# Reshaping a minibinder's interface with a CopG domain protein

The starting design is a 77-residue, three-helix minibinder against a ribbon-helix-helix CopG domain-containing protein from Alphaproteobacteria.

Target sequence: MATENTTRVSFRLKTDIFDLVQKLSADAGLDPSAFMQRALERAVYEHLPPERQRELDNMETLYNAAQSKAREIFDAGRFDEHFTLTVFRELMSDSNSRQLYEQVIEADAYTDGAPKKTPLNMYLGWYIKNAINAQPSLDDAGKPRRAFVKGEPIKSYTLLQSAAARAPALATAQDV

Starting design: SSQEEILQQILEISEEIEEKRNQMIAELAKQMGDGSDDLDDEELMEAFWEAFKEYMEENEEMFELFFQLLQEFLENQ

Backbone model:
Amino acid sequence: MATENTTRVSFRLKTDIFDLVQKLSADAGLDPSAFMQRALERAVYEHLPPERQRELDNMETLYNAAQSKAREIFDAGRFDEHFTLTVFRELMSDSNSRQLYEQVIEADAYTDGAPKKTPLNMYLGWYIKNAINAQPSLDDAGKPRRAFVKGEPIKSYTLLQSAAARAPALATAQDV
Amino acid sequence: SSQEEILQQILEISEEIEEKRNQMIAELAKQMGDGSDDLDDEELMEAFWEAFKEYMEENEEMFELFFQLLQEFLENQ
């Protein structure tokens, strides 16, 4: 049947596609899994069931809202190392964005351990950082610094710095 | 039609991959002391990418079939 034939053909495609996915996802600021998922969904969007189309639309609208909010806050001069939290708070204060967030994670925003919350929060934070070309603030070991917060739908986030401010801090941190 | 059957296979494999992805992220977050409430956890993202790369290597036949079905579907549109 078709299974044995598809196995032989797939072997050659794997090598080229695997390398390409890694490169394209890095350029897009996504992990490879998310990149492949979004590329697939965009390619076949018009053929998807209406419920699936709504899920994709909700995700896209939420990411766009987060990026727009990040840009607005940054343009207003409201950047500091806690920028990710500032954007997230304002995003959640908007009823439409809060509703989209809860629809995507399929839970109340404060629900701990919701299965779809972790992957959403990974990408949401990434989009916020990349919307303004910020970089992680690094500790002495060269790892991204984290901040912790109480009373929010999230518990932690990456501390950020601008590219200009980061260069002197990185040189000092690497010496120790 | 055969196009509908190809699309259904694509969607079934895609759903399986998405479920595995979410499971891996949740398990790694738990192992690292992180929870669903962590925003932009780059250490988790790095750990997940390494784990997912291994998953792809362990399931080469499934991913090869997936990309072949997608190529066939798009070429016949």
């Amino acid at each position: 049947m078709a299974t044995e034939n598809t196995t032989r053909v797939s072997f050659r495609l794997k090598t080229d596609i695997f390398d390409l996915v890694q490169k394209l996802s890095a350029d897009a600021g996504l992990d490879p899994s998310a990149f492949m998922q979004r590329a697939l969904e965009r390619a076949v969007y018009e053929h998807l069931p209406p419920e699936r189309q709504r899920e994709l639309d909700n995700m896209e609208t939420l990411y766009n809202a987060a990026q727009s909010k990040a840009r607005e806050i940054f343009d207003a001069g409201r950047f500091d190392e806690h920028f990710t939290l500032t954007v997230f708070r304002e995003l959640m204060s908007d009823s439409n964005s809060r509703q989209l967030y809860e629809q995507v994670i399929e839970a109340d925003a404060y629900t701990d351990g919701a299965p779809k919350k972790t992957p959403l929060n990974m990408y949401l934070g990434w989009y916020i950082k990349n919307a303004i070309n910020a970089q992680p603030s690094l500790d002495d070991a060269g790892k991204p610094r984290r901040a912790f917060v109480k009373g929010e739908p999230i518990k932690s986030y990456t501390l950020l710095q601008s590219a200009a401010a980061r260069a002197p801090a990185l040189a000092t941190a690497q010496d120790v | 039609s055969s196009q509908e059957e190809i699309l259904q296979q694509i969607l079934e494999i895609s759903e399986e991959i998405e479920e595995k992805r979410n499971q891996m992220i949740a398990e790694l977050a738990k192992q690292m002391g992180d929870g669903s409430d962590d925003l932009d956890d780059e250490e988790l993202m790095e750990a997940f990418w390494e784990a997912f790369k291994e998953y792809m290597e362990e399931n080469e036949e499934m991913f090869e079939l997936f990309f072949q079905l997608l190529q066939e579907f798009l070429e016949n549109q």

The binder's helices lay hydrophobic side chains against a helical target surface that includes F18, M36 and L40, and against target P119, M122 and W126. The acidic loop between helices 1 and 2 forms backbone hydrogen bonds with target N121, K155 and S156, and seats binder L39 in a largely hydrophobic pocket.

All structures and binding outcomes here are predictions, with no experimental measurements behind them. Each mutant is built on and compared with the baseline, the best design so far. Substitutions always refer to the binder.

## 1. S36D

S36D leaves predicted binding about the same. In the binder's loop, serine hydrogen-bonds to the backbone of target G113 and lies against target K117 and T118. Aspartate keeps these contacts and adds a bond to the backbone of target A114, but without evident benefit, so serine stays.

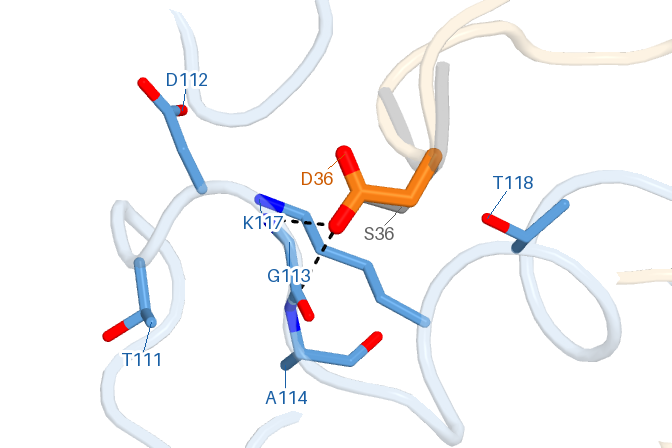
S36D near target G113, A114 and K117, with the old side chain in gray, the new one in orange and target residues in blue. Only one of the repeated predictions is pictured each time, with dashes for its possible hydrogen bonds; the text counts only contacts that most of the models share.

## 2. L44Y

The L44Y mutant ranks lower and is set aside. Leucine in helix 2 rests against target M122, whereas tyrosine cannot be placed reliably in the model. A larger ring with a polar tip may fit this hydrophobic contact poorly.

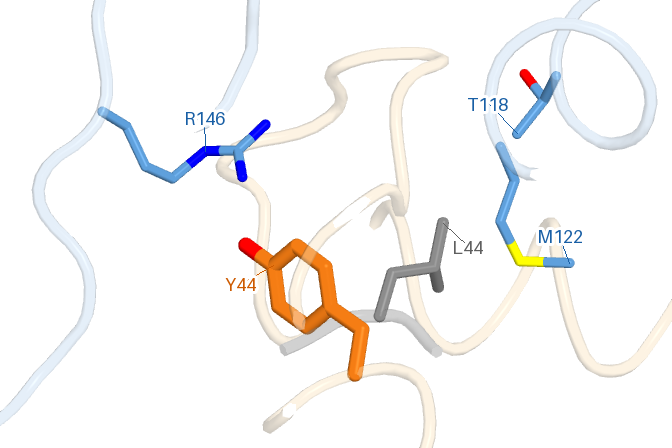
L44Y beside target T118, M122 and R146.

## 3. D40G

With D40G, predicted binding is stronger. This loop position loses contact with target G125 and a backbone hydrogen bond to target R146, but keeps those to target N121 and T158. Nearby, binder E43 gains target P144 and binder M45 gains target Y123. Glycine may let the loop settle where there is little room for a side chain. D40G enters the baseline.

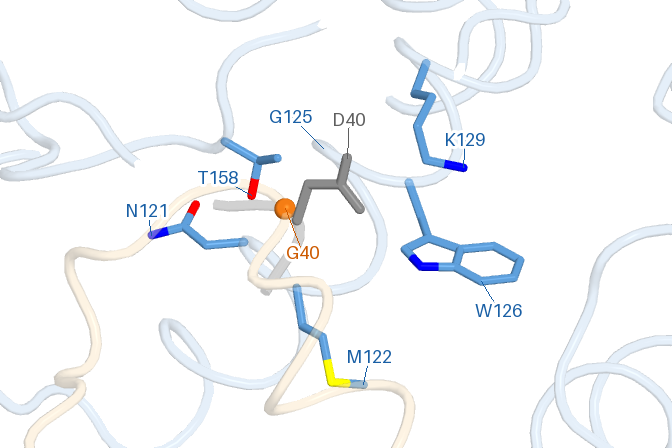
D40G beside target N121, G125 and T158.

## 4. I10M

I10M ranks level with the baseline and is not kept. Isoleucine in helix 1 only grazes target L40, and the longer methionine makes fuller contact. Binder F67 meanwhile loses target F18, which may offset the gain.

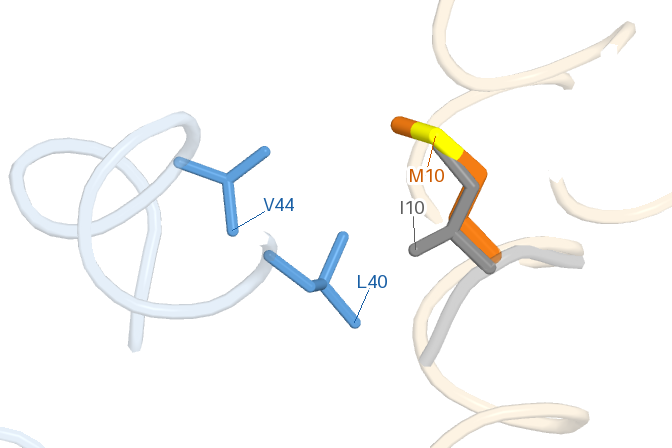
I10M with target L40 and V44.

## 5. L39V/G40H

L39V/G40H underperforms in silico. The shorter valine stays in the pocket but no longer reaches target L124 or G125, and histidine lacks glycine's backbone hydrogen bond to target N121. Either loss could loosen the loop, and neither substitution is retained.

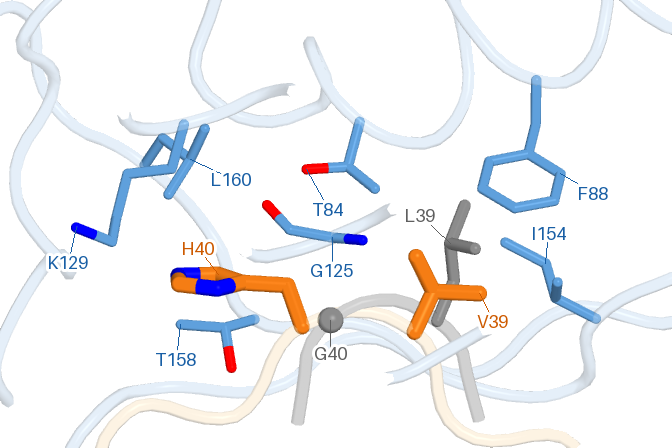
L39V/G40H among target T84, F88, G125, I154 and T158.

## 6. F48M/W49Q

Predicted affinity is essentially unchanged by F48M/W49Q. In helix 2, methionine has a fainter contact with target D31 than phenylalanine had, while glutamine keeps tryptophan's contact with target D31 but loses P32. The baseline stands, though the tie suggests that these aromatic rings are dispensable.

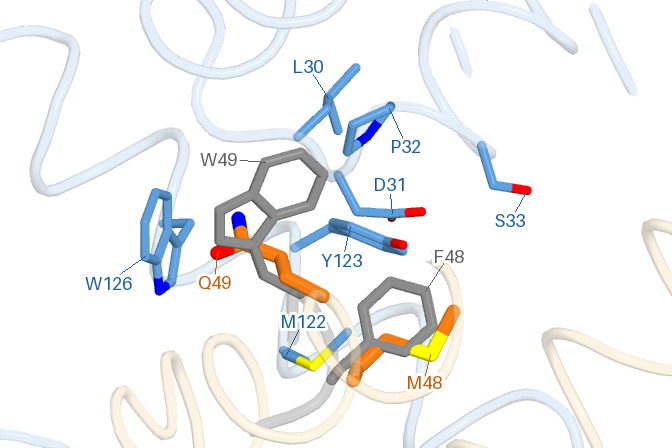
F48M/W49Q near target D31, P32 and S33.

## 7. R21F/I25T

R21F/I25T ranks worse and is dropped. On helix 1, arginine's contact with target S33 gives way to glancing phenylalanine contacts with target Q37, P119 and Y123. Threonine, smaller and more polar than isoleucine, holds target T118 and P119 but loses M122. Poorer packing at either site could be responsible.

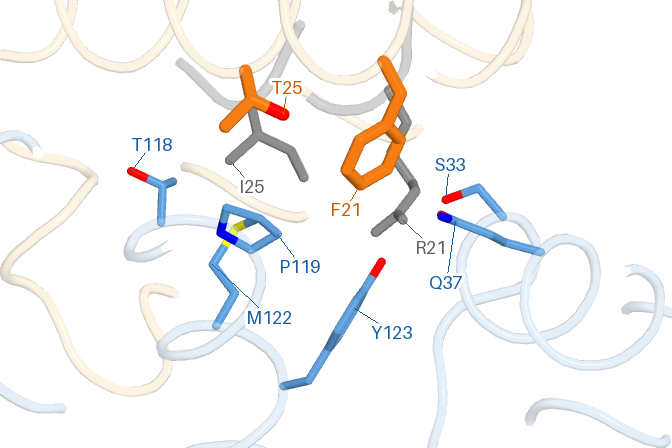
R21F/I25T with target S33, Q37, P119, M122 and Y123.

## 8. L70I

L70I makes no appreciable difference to the ranking. Isoleucine in helix 3 meets target L40 more fully than leucine does, but contacts elsewhere with target V44, P32 and K14 disappear. Leucine remains in the baseline.

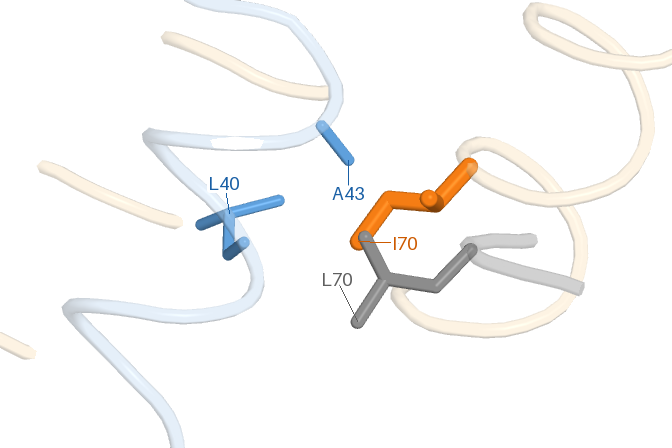
L70I beside target L40 and A43.

## 9. W49T

W49T outperforms the baseline in silico and is carried forward. Tryptophan lies against target D31 and P32, while threonine only brushes D31. Further along helix 2, binder M56 gains target M36. Removing bulk beside a polar patch may help the helix settle, although the contacts do not clearly explain why glutamine, alongside F48M, brought no such benefit.

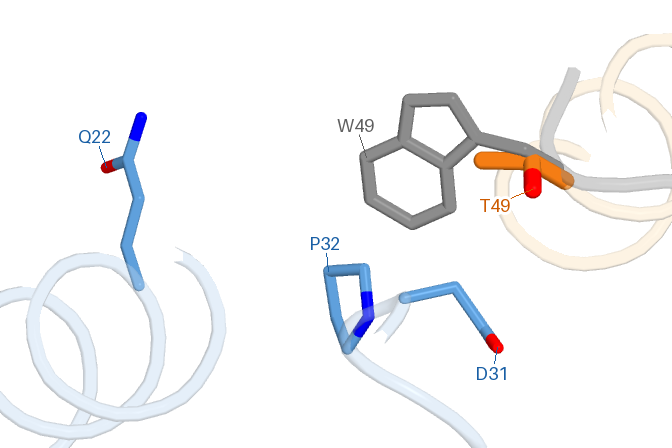
W49T near target Q22, D31 and P32.

## 10. D37N

For D37N, predicted binding holds steady. The loop aspartate forms a salt bridge with target K117 but sits near the like charge of target D112. Neutral asparagine hydrogen-bonds to both, so relief from repulsion may balance the lost salt bridge. Aspartate stays.

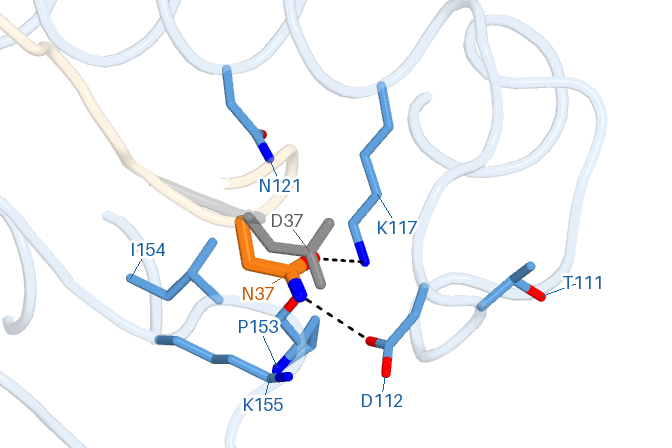
D37N among target D112, K117, I154 and K155.

## 11. L44F/F48V

Predicted binding is far weaker with L44F/F48V, and the pair is rejected. Phenylalanine still meets target M122, while valine keeps only a faint contact with target D31. Binder L39 loses target G125, and binder E42 loses target K129 and T158. Given the L44Y result, a ring at position 44 may disturb the neighboring interface, but a role for F48V cannot be excluded.

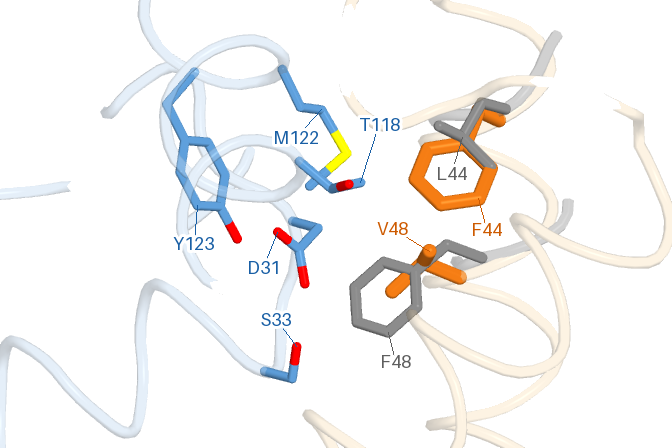
L44F/F48V with target D31, S33, M122 and Y123.

## 12. L39F/Q68E

L39F/Q68E ranks lower, leaving the baseline intact. Phenylalanine keeps leucine's pocket contacts and also reaches target I128, but a backbone hydrogen bond to target T158 is lost. The glutamate on helix 3 merely skims target S10, where glutamine had no steady partner. The ring may fill the pocket at the expense of loop alignment, though its effect is not isolated.

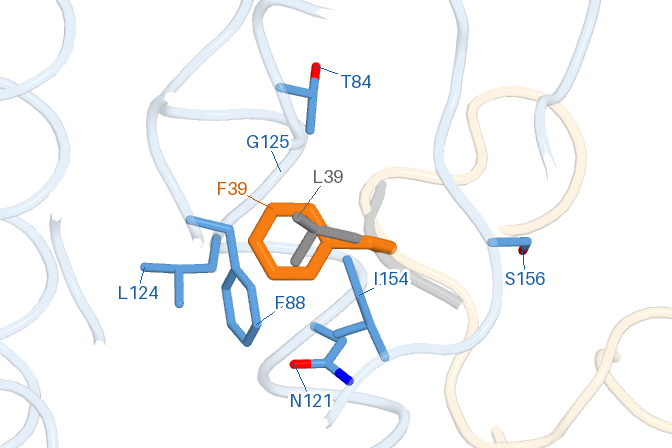
L39F among target T84, F88, L124 and I154.

## 13. M45A/E64A

Predicted affinity is lower for M45A/E64A, so neither alanine is kept. Methionine in helix 2 spans target M122, Y123 and W126, and alanine loses Y123. Position 64 on helix 3 just trades a marginal contact with target F11 for one with S10. Reduced hydrophobic burial at position 45 seems the likelier cause.

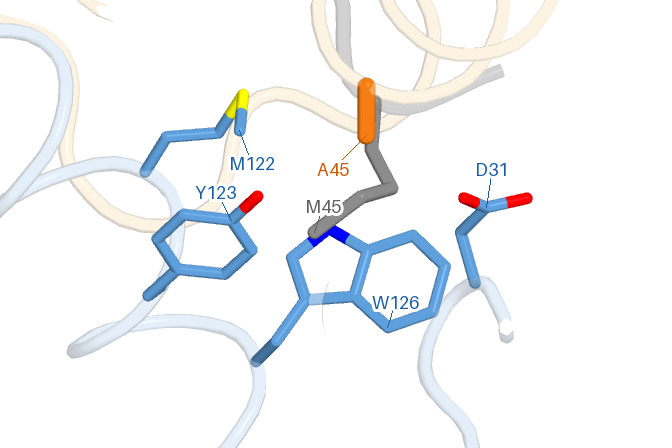
M45A beside target M122, Y123 and W126.

## 14. E15Y/A26I

E15Y/A26I ranks higher. Neither of these helix 1 positions had a steady target contact before. Now isoleucine rests on target P115 and tyrosine lightly touches target L48 and P49, while binder D34 gains a salt bridge to target R146. A wider hydrophobic footprint plausibly helps, and the substitutions join the baseline together, their separate contributions unknown.

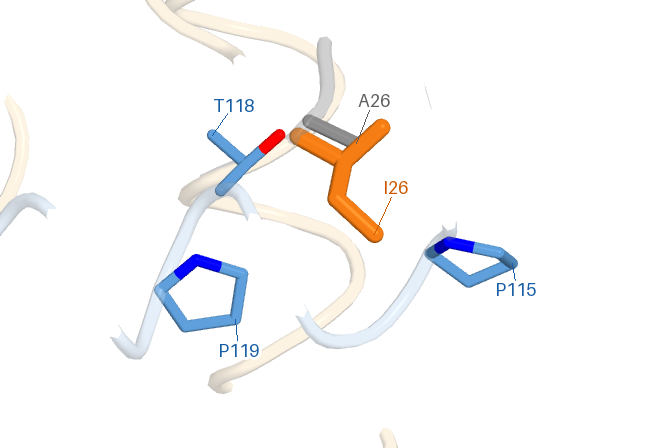
A26I near target P115, T118 and P119.

## 15. D34Y

D34Y weakens predicted binding, and the baseline is unchanged. Tyrosine lies against target R146 in place of the loop aspartate's salt bridge. Binder D37 also loses target I154 and a backbone bond to target S156, and binder L39 loses target T84, suggesting that the disturbance spreads along the loop.

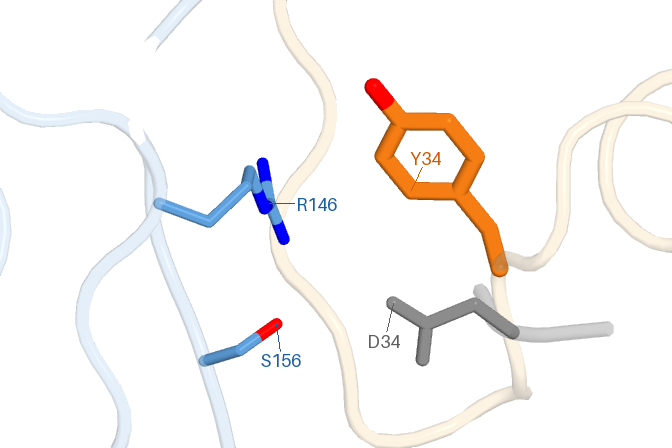
D34Y with target R146 and S156.

## 16. I25V/L74V

I25V/L74V performs on a par with the baseline in silico and is not adopted. Valine at position 25 preserves contact with target T118, P119 and M122, the last of which threonine lost. At position 74 in helix 3, both side chains only graze target A43. Slightly smaller hydrophobic residues appear tolerable at both sites.

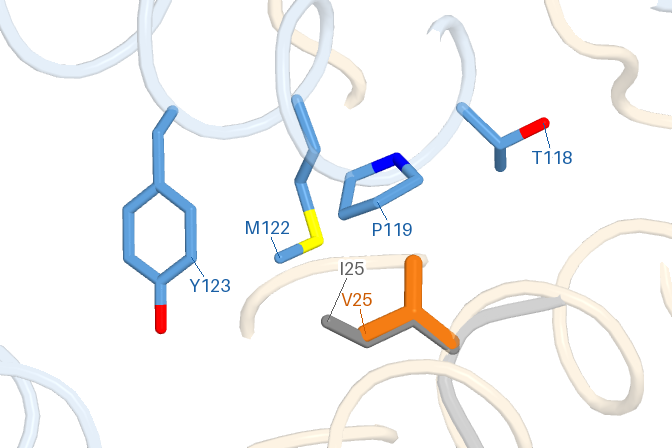
I25V beside target T118, P119 and M122.

## 17. D34Y/D41A

D34Y/D41A ranks better and becomes the baseline. Both loop aspartates give up salt bridges to target R146. Tyrosine lies against that arginine, and alanine sits lightly by target M122, R146 and T158. Binder S36 gains hydrogen bonds to target D112 and T118, and binder N22 reaches target P119.

Since D34Y alone ranks worse on the same baseline, adding D41A makes the difference, perhaps by freeing the arginine or the loop to accommodate the ring. D41A by itself is untested.

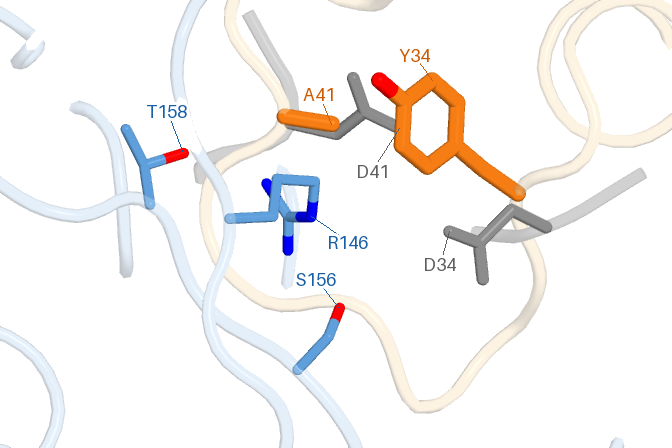
D34Y/D41A near target R146, S156 and T158.

## 18. S36D/L39P

S36D/L39P ranks far lower and is discarded. Proline loses leucine's contacts with target L124 and G125 and its backbone hydrogen bonds to target R146 and S156. Aspartate loses serine's links to target D112, K117 and N121. Proline, which restricts the backbone and has no amide hydrogen to donate, is the main suspect, since S36D was neutral alone, albeit on an earlier baseline.

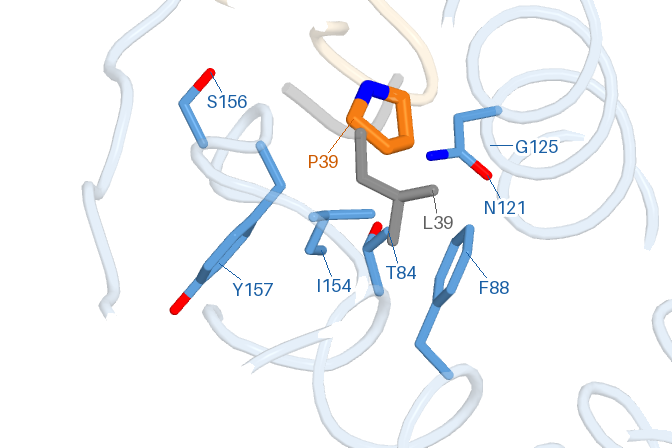
L39P among target F88, N121, G125, S156 and Y157.

## The best design and what the target favors

The best design is mutant 17, which carries E15Y/A26I/D34Y/D40G/D41A/W49T. It ranks far higher than the start, and its interface is predicted with confidence.

Final design: SSQEEILQQILEISYEIEEKRNQMIIELAKQMGYGSDDLGAEELMEAFTEAFKEYMEENEEMFELFFQLLQEFLENQ

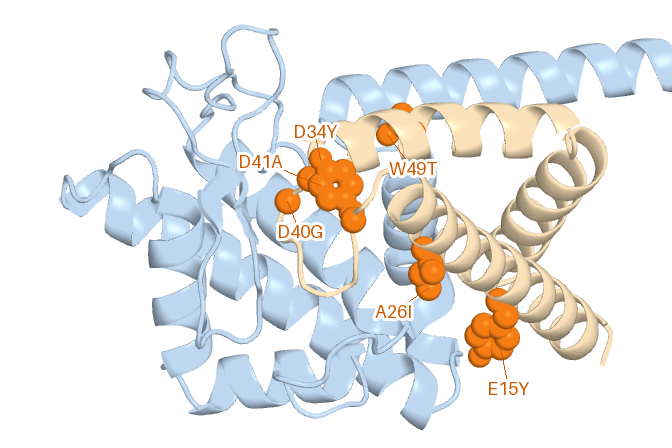
The final complex, with the target in pale blue, the binder in pale orange and side chains that differ from the start as orange spheres.

The predictions favor a binder anchored by its loop. Binder L39 fills the pocket lined by target F88, L124, I154 and Y157, while the surrounding loop backbone bonds to target N121, K155, S156 and T158. Glycine is preferred at binder position 40. Tyrosine at 34 is favored beside target R146 with alanine at 41, but not with aspartate there.

On the binder's helices, the predictions favor nonaromatic hydrophobic side chains around target M122: isoleucine or valine at 25, leucine at 44 and methionine at 45. The binder pair Y15 and I26 extends the final interface over target R52, P115 and T118, and threonine suits position 49 better than tryptophan. Fuller contact with target L40 brings no predicted gain.

The changes to avoid, several of them seen only in pairs, are rings at binder position 44, valine, phenylalanine or especially proline at 39, alanine at 45, and the R21F/I25T combination. Overall, the predictions favor side chains that fill the target's hydrophobic patches while leaving the loop's backbone hydrogen bonds largely intact.